# Reshaping a nanobody's interface with a bacterial repressor

The target was a putative repressor from bacteria: MAKKTRHKGDEAGRPAKTLHVDAEHKAAVGRRLRRIEGQVRGIEQMIEEDRYCVDILTQIAAVHSGLRAVAKETLRHHLRHCVRDAMANDPGSLERTIEELLEVYHRVR

The starting nanobody, numbered sequentially along its chain, was: QVQLVETGGGLVQPGGSLRLSCTASGFISNIDYMTWYRQAPGKQRELVAVIVIVVDLINYTDSVRGRFTISRDNTKNMVYLQMNSLKPEDTAVYYCNVNSNDSWGQGTQVTVSS

A model of the two together, with the target as the first chain:
Amino acid sequence: MAKKTRHKGDEAGRPAKTLHVDAEHKAAVGRRLRRIEGQVRGIEQMIEEDRYCVDILTQIAAVHSGLRAVAKETLRHHLRHCVRDAMANDPGSLERTIEELLEVYHRVR
Amino acid sequence: QVQLVETGGGLVQPGGSLRLSCTASGFISNIDYMTWYRQAPGKQRELVAVIVIVVDLINYTDSVRGRFTISRDNTKNMVYLQMNSLKPEDTAVYYCNVNSNDSWGQGTQVTVSS
């Protein structure tokens, strides 16, 4: 991976707009993860309080759904840059790049 | 294992439109992404458009952006390429692929000529 400008940027080549988009992605994912973190602590408390098991399982399902959304957004963010770079600079690598990332995604979903 | 059949090509004047179709058959497990390529005489096959289904991502090579639209039928293993504002430089044999299948179809000829 020799290209530096679109996917990661560097100190000399980082336009403010590209950095802002990356910061917005990090902030949005961070807010979602903090919400999930609170939900997990809530599940622990429900167990300590001997809450009804269906209520606990429902909250576990909500956490799982939230984590799947984070995984999808993380992949979409990375793929957008990787696909654009491959189509512009190395089209022969496009399919391998997509397949490598999707293998990881399928293990997480 | 997967068989690909491209249709919808033809002869068209500059500025015209064509809609290409790609049917995938055979053993088809999970379709993660679909692509369109084209090959002009004497040139290498080039990537035109991609749709990464699992994350809802579409992209195009710069020369067709804004003129071509990739789409698919959610209920079938079919992918489409709507080509508008066609130019002579779009003349090529067009091929589709599904998940980097090793076998190519025969393609469909698109000829843009005044």
């Amino acid at each position: 991976m020799a290209k530096k400008t679109r996917h990661k940027g560097d100190e000399a080549g980082r336009p403010a707009k590209t950095l802002h988009v990356d910061a917005e992605h990090k902030a949005a994912v961070g807010r979602r993860l903090r919400r999930i973190e609170g939900q997990v602590r809530g599940i622990e408390q429900m167990i300590e309080e001997d809450r009804y098991c269906v209520d606990i399982l429902t909250q576990i399902a909500a956490v799982h759904s939230g984590l799947r959304a984070v995984a999808k957004e993380t992949l979409r963010h990375h793929l957008r840059h990787c696909v654009r770079d491959a189509m512009a600079n190395d089209p022969g690598s496009l399919e391998r790049t997509i397949e490598e990332l999707l293998e990881v995604y399928h293990r997480v979903r | 294992q997967v068989q690909l059949v491209e249709t919808g090509g033809g002869l068209v004047q500059p500025g015209g439109s064509l809609r290409l179709s790609c049917t995938a058959s055979g053993f088809i497990s999970n379709i993660d992404y679909m692509t369109w390529y084209r090959q002009a005489p004497g040139k290498q096959r080039e990537l035109v458009a991609v749709i990464v289904i699992v994350v809802d991502l579409i992209n195009y090579t710069d020369s067709v952006r804004g003129r071509f639209t990739i789409s698919r039928d959610n209920t079938k293993n079919m992918v489409y390429l709507q080509m508008n504002s066609l130019k002579p430089e779009d003349t090529a044999v067009y091929y589709c692929n599904v998940n980097s299948n090793d076998s190519w179809g025969q393609g469909t000829q698109v000829t843009v000529s005044s």

All structures and changes in binding described here were computational predictions, and none was checked by experiment.

## CDR1, CDR2 and the target's helices

Trial 1 gave the nanobody phenylalanine in place of Tyr33, asparagine in place of Thr35, threonine in place of Val55 and proline in place of Asn59. These replacements were predicted to impair binding severely, so the starting nanobody remained the working design. Tyr33, in CDR1, had hydrogen-bonded to the target's Glu99 with a hydroxyl that phenylalanine lacks, while Val55, in CDR2, had rested against the target's Leu75 and Arg76. The variant could not be placed reliably, leaving its own contacts unknown.

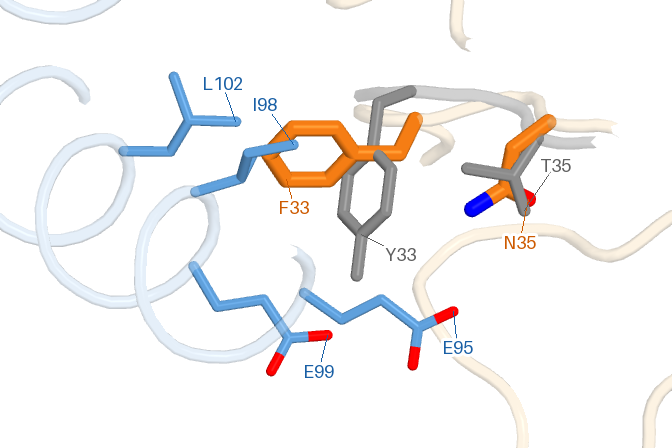
Phenylalanine in place of Tyr33 and asparagine in place of Thr35, overlaid on the earlier pose, with old side chains gray, new ones orange and target Glu95, Ile98, Glu99 and Leu102 blue. Each close-up shows one of several predicted models, with close polar atoms joined by dashes; a bond that most other predictions lack is treated as absent in the text.

In trial 2, leucine in place of Asp32, tyrosine in place of Val52, phenylalanine in place of Leu57 and aspartate in place of Ser100 underperformed badly in silico. No dependable complex emerged, but charge offered one possible explanation. Ser100, in CDR3, had hydrogen-bonded to the target's Glu95, which would tend to repel an aspartate.

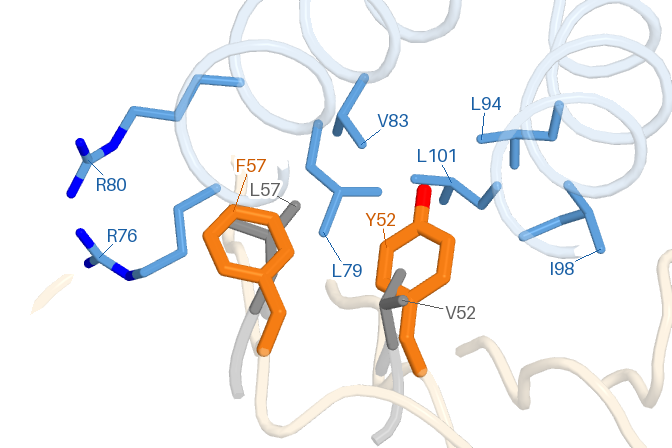
Tyrosine in place of Val52 and phenylalanine in place of Leu57, with target Leu79, Arg80, Val83 and Ile98.

Trial 3 combined glutamate in place of Asp32, isoleucine in place of Val50, proline in place of Leu57 and aspartate in place of Asn99. Binding was predicted to weaken greatly, and the binding geometry was uncertain. Leu57 had lain against the target's Leu79, Arg80 and Val83. Proline, with its short reach and constrained backbone, may have disturbed that fit.

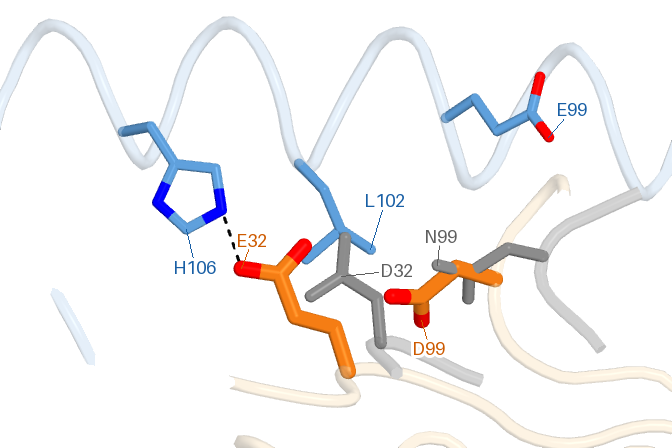
Glutamate in place of Asp32 and aspartate in place of Asn99, with target Glu99, Leu102 and His106.

With phenylalanine in place of Asp32 and lysine in place of Leu57, trial 4 underperformed by a wide margin in silico. Phenylalanine could not reproduce Asp32's hydrogen bond to the target's His106, and lysine would bring positive charge toward the target's Arg76 and Arg80. Without a trustworthy structure, both explanations remained inferences.

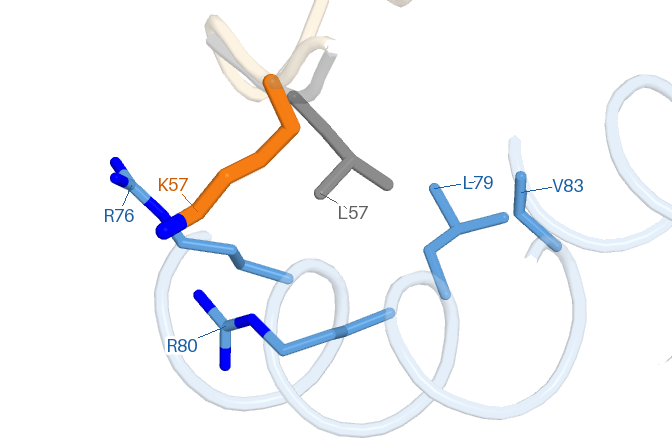
Lysine in place of Leu57, overlaid on the earlier pose, with target Arg76, Leu79, Arg80 and Val83.

Trial 5, with lysine in place of Asp32 and tyrosine in place of Val50, was predicted to impair binding. Val50 had sat against the target's Leu94, where a tyrosine ring may have been too bulky, and lysine reversed the charge beside the target's His106. The modelled complex was too uncertain to test either idea.

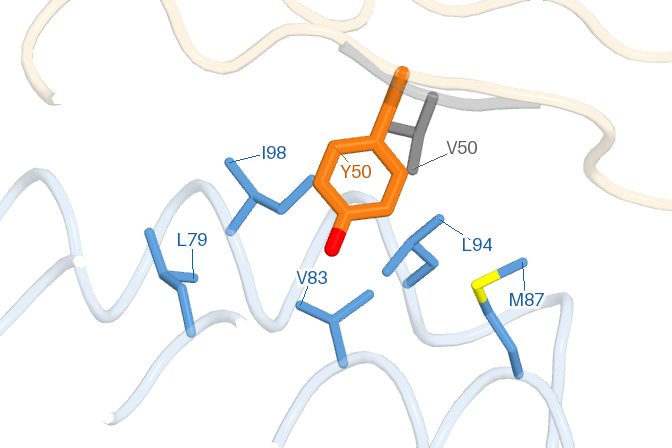
Tyrosine in place of Val50, with target Val83, Met87 and Leu94.

Trial 6 put asparagine in place of Asp32, tryptophan in place of Tyr33, proline in place of Val54 and arginine in place of Leu57. The set was predicted to weaken binding sharply and gave no credible pose. Tryptophan may have crowded Tyr33's site along the target's Glu95, Ile98 and Glu99, while arginine risked repulsion from the target's Arg80.

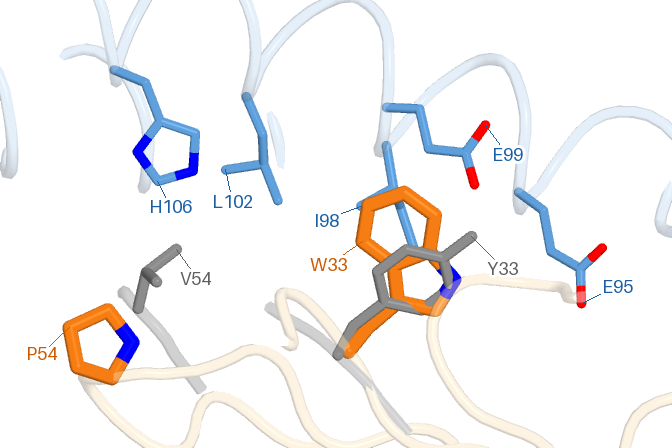
Tryptophan in place of Tyr33 and proline in place of Val54, overlaid on the earlier pose, with target Glu95, Ile98, Glu99 and Leu102.

## Position 52 and CDR3

Trial 7 introduced leucine in place of Val52, phenylalanine in place of Leu57, tyrosine in place of Asn99 and glutamate in place of Ser100. It heavily underperformed the working design in silico. Its contacts could not be resolved, although, as in trial 2, an acid had replaced the serine bonded to the target's Glu95, again suggesting repulsion.

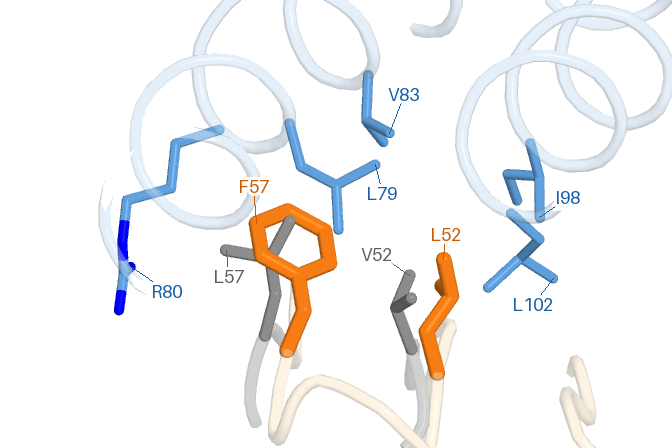
Phenylalanine in place of Leu57 and leucine in place of Val52, with target Leu79, Val83, Ile98 and Leu102.

Lysine in place of Tyr33 and arginine in place of Ser100, in trial 8, were predicted to impair binding greatly. Positive side chains might have seemed natural partners for the target's Glu95 and Glu99, yet no convincing arrangement appeared. Perhaps charge attraction could not make up for the packing and hydrogen bonds that tyrosine and serine had supplied.

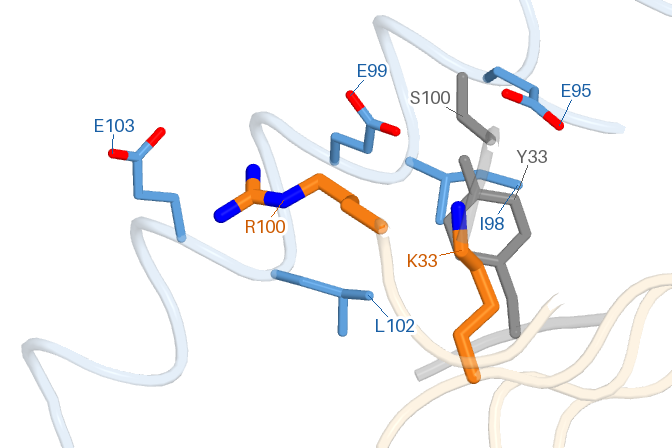
Lysine in place of Tyr33 and arginine in place of Ser100, with target Glu95, Glu99 and Glu103.

Trial 9 put isoleucine in place of Val52 and glutamate in place of Asn99. The pair was predicted to improve binding, and both replacements entered the working design. Val52 had only grazed the target's Leu79, Ile98 and Leu102, whereas isoleucine, larger by one carbon, settled against Leu79 and Ile98. The binder's new Glu99 made only marginal contact, and its Ser100 lost hold of the target's Glu95. Fuller hydrophobic packing was therefore the likelier source of the gain, although neither replacement was tried alone.

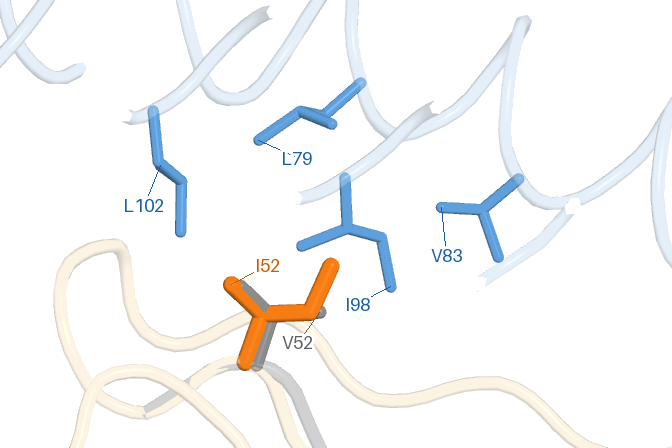
Isoleucine in place of Val52, with target Leu79, Val83, Ile98 and Leu102.

## Position 33 and the CDR2 surface

In trial 10, proline in place of Tyr33 and phenylalanine in place of Leu57 were predicted to weaken binding drastically. Proline removed the side chain that had hydrogen-bonded to the target's Glu99, and phenylalanine had to fit where leucine had met the target's Arg76, Leu79 and Arg80. With no reliable pose, the cost could not be assigned to either.

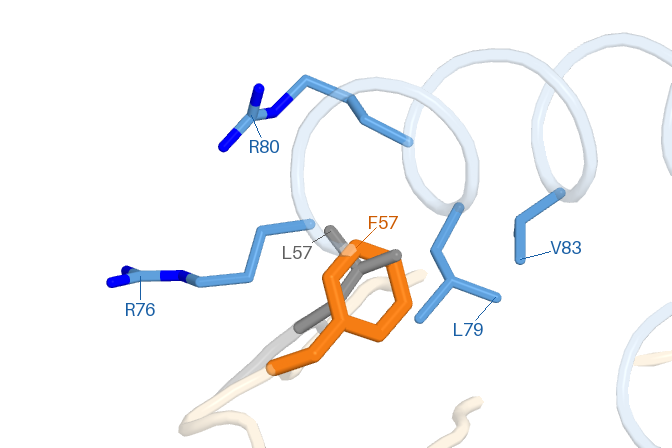
Phenylalanine in place of Leu57, with target Arg76, Leu79, Arg80 and Val83.

Trial 11 brought lysine in place of Tyr33, asparagine in place of Thr35, leucine in place of Asn59 and threonine in place of the binder's Glu99. It underperformed in silico. Lys33 formed salt bridges with the target's Glu95 and Glu99, and Asn35 and Thr99, respectively, hydrogen-bonded to those same acids. However, Leu59 lacked Asn59's contact with the target's Met87, Val50 left the target's Leu94, and Asp32 and Val54 left its Leu102. Those losses may have outweighed the polar gains, though new packing elsewhere made the explanation incomplete.

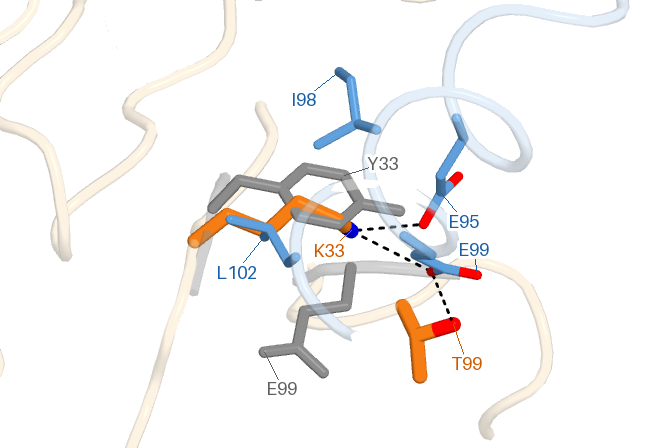
Lysine in place of Tyr33 and threonine in place of binder Glu99, with target Glu95, Ile98, Glu99 and Leu102.

Tryptophan in place of Val50 and tyrosine in place of Leu57 made up trial 12, which was predicted to impair binding severely. The original side chains had touched the target around Leu94 and Leu79, respectively. Large rings at both sites may have held the surfaces apart, but the variant's position was too doubtful to tell.

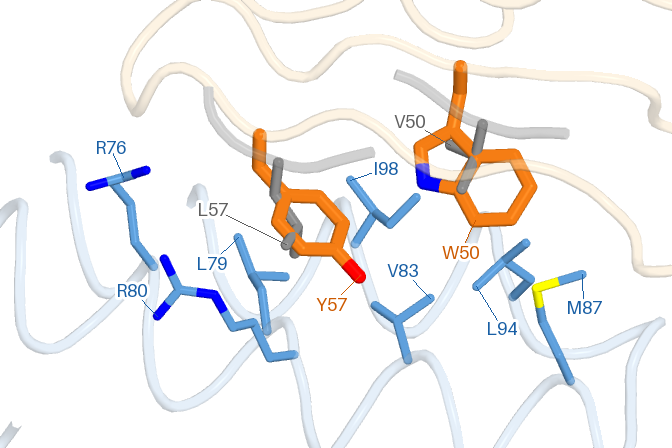
Tryptophan in place of Val50 and tyrosine in place of Leu57, with target Leu79, Arg80, Val83 and Leu94.

Trial 13 used proline in place of both Tyr33 and Val54, and it underperformed steeply in silico. No clear binding mode was found. Besides removing tyrosine's hydrogen bond, the prolines may have distorted the loops, including the stretch where Val54 had leaned on the target's Leu102 and Tyr105.

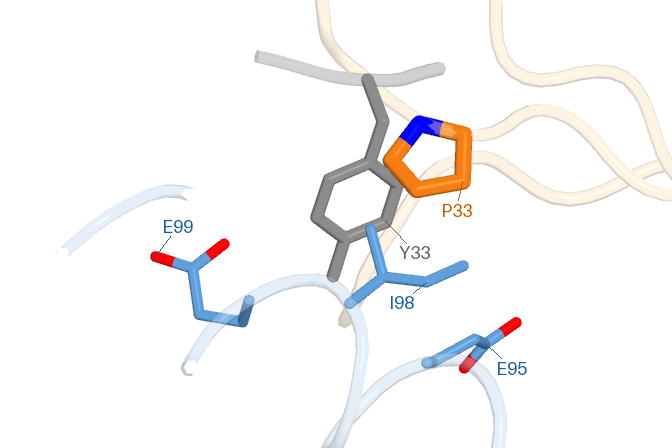
Proline in place of Tyr33, with target Glu95, Ile98 and Glu99.

## The loops facing the target's Leu79, Ile98 and His106

For trial 14, glycine in place of Asp32 and arginine in place of Tyr33 were predicted to weaken binding greatly. Asp32 had touched the target's Leu102 and hydrogen-bonded to its His106, whereas glycine made no lasting contact. Arginine still lay against the target's Glu95 and Ile98, but formed no salt bridge and lost the bond to its Glu99. The binder's Ile31 picked up packing against Leu102 and His106, apparently too little to compensate.

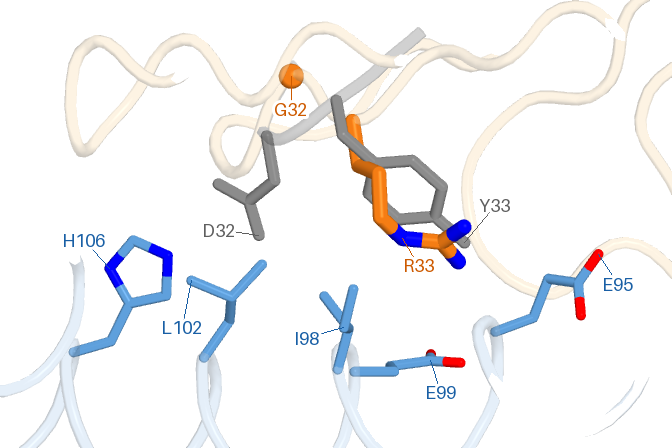
Arginine in place of Tyr33 and glycine in place of Asp32, with target Glu95, Ile98, Glu99 and His106.

Trial 15 paired phenylalanine in place of Ile52 with glycine in place of the binder's Glu99, and was predicted to impair binding. The ring kept isoleucine's contacts with the target's Leu79 and Ile98 and also reached Val83. Despite some other gains, the binder's Tyr33, Val50 and Val54 lost their respective packing against the target's Glu95, Leu94 and Leu102. The ring may have displaced its neighbours, or glycine may have loosened CDR3.

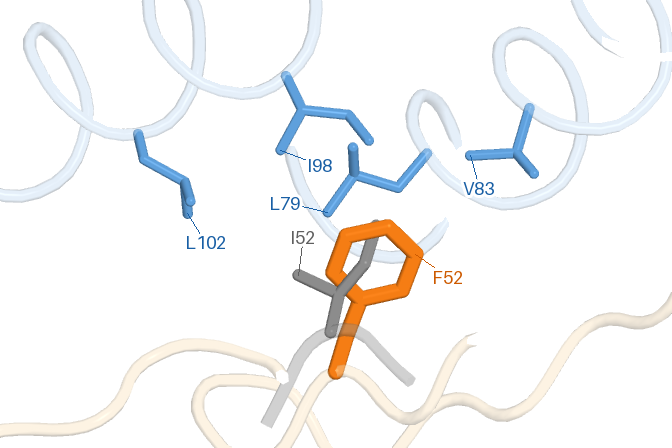
Phenylalanine in place of Ile52, with target Leu79, Val83, Ile98 and Leu102.

With glycine in place of Asp32 and threonine in place of Ile52, trial 16 underperformed badly in silico. The complex could not be modelled with confidence. Glycine had no side chain to offer the target's His106, and the smaller, polar threonine was probably a poor partner for its Leu79 and Ile98.

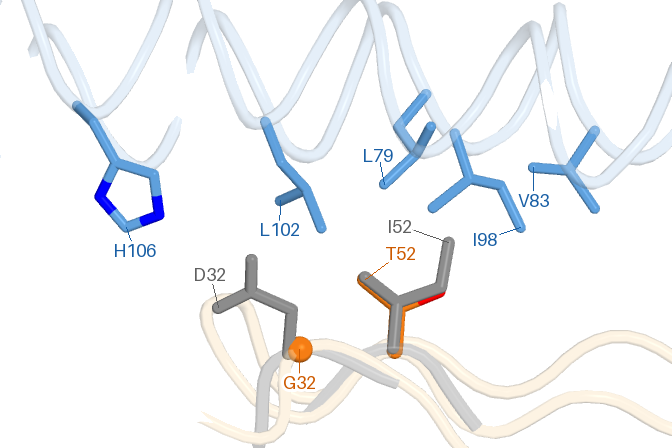
Threonine in place of Ile52 and glycine in place of Asp32, with target Leu79, Ile98, Leu102 and His106.

Trial 17 combined proline in place of Tyr33, threonine in place of Ile53, phenylalanine in place of Leu57 and serine in place of the binder's Glu99. The set was predicted to strengthen binding, and all four were kept. Pro33 retained tyrosine's packing against the target's Glu95 and Ile98, while Ser99 supplied a hydrogen bond to the target's Glu99, as tyrosine had done. Phe57 lay against the target's Leu79 and Arg80, exchanging leucine's Arg76 contact for Val83. Position 53 made no steady contact before or after. Elsewhere, the binder's Thr35 gained a hydrogen bond to the target's Glu95 and Tyr37 reached the target's Pro91, while Asp32 let go of its Leu102 and His106.

Pro33 and Phe57 had fared very poorly in trial 10, so the reversal depended on Thr53, Ser99 or both. Serine plausibly helped by restoring the lost hydrogen bond and removing a negative charge beside the target's glutamates.

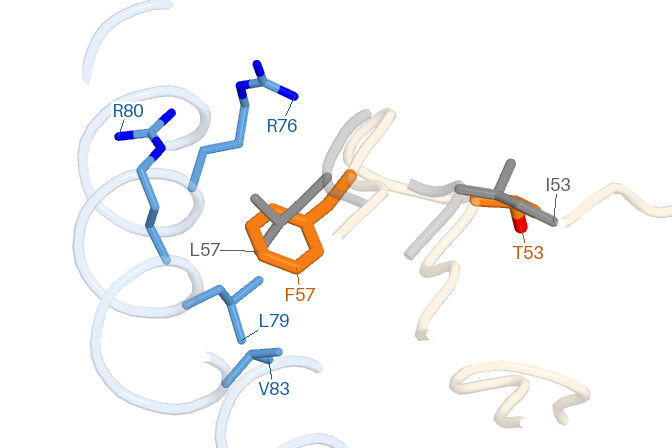
Phenylalanine in place of Leu57 and threonine in place of Ile53, with target Arg76, Leu79, Arg80 and Val83.

## The whole interface

The best design came from trial 17 and carried Pro33, Ile52, Thr53, Phe57 and Ser99. It far outperformed the starting nanobody in silico, with moderate confidence in its modelled interface.

Its sequence was: QVQLVETGGGLVQPGGSLRLSCTASGFISNIDPMTWYRQAPGKQRELVAVIITVVDFINYTDSVRGRFTISRDNTKNMVYLQMNSLKPEDTAVYYCNVSSNDSWGQGTQVTVSS

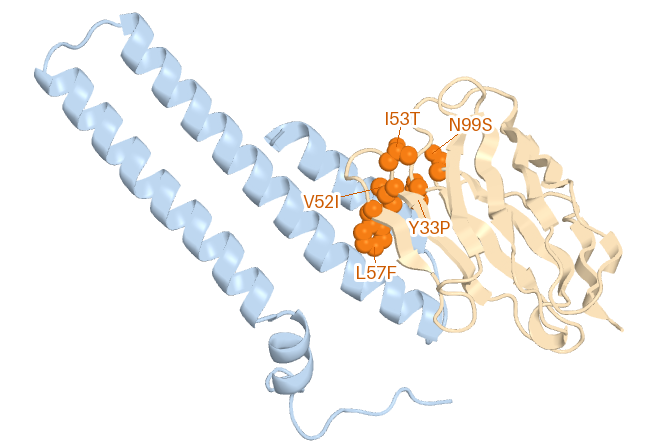
The whole final complex, with the target pale blue, the binder pale orange and side chains that differ from the start as orange spheres.

The predictions favored a closely fitted hydrophobic CDR2, with Val50, Ile52, Val54 and Phe57 covering the target's Leu79, Val83, Ile98 and Leu102. Isoleucine appeared to suit position 52, while position 57 accepted leucine or, in one combination, phenylalanine. Alongside them, the binder's Asp56 formed a salt bridge with the target's Lys72, and Val55 and Asp56 made backbone hydrogen bonds with the target's Arg76.

Opposite the target's Glu95 and Glu99, the predictions favored neutral hydrogen-bond donors: the binder's Thr35, Tyr37, Ser99 and Ser100. Position 33 was best filled by an uncharged residue lying against the target's Glu95 and Ile98, either tyrosine or, with the accompanying replacements, proline.

They disfavored designs with large aromatics at binder position 50, positive charge at 33 or 57, either charge at 100, or proline in CDR2. Every design that replaced Asp32 also lost ground, although the best design no longer used its contacts. Because replacements always came in groups, these preferences applied to combinations, and the favored ones joined snug hydrophobic packing with uncharged hydrogen-bond partners for the target's acids.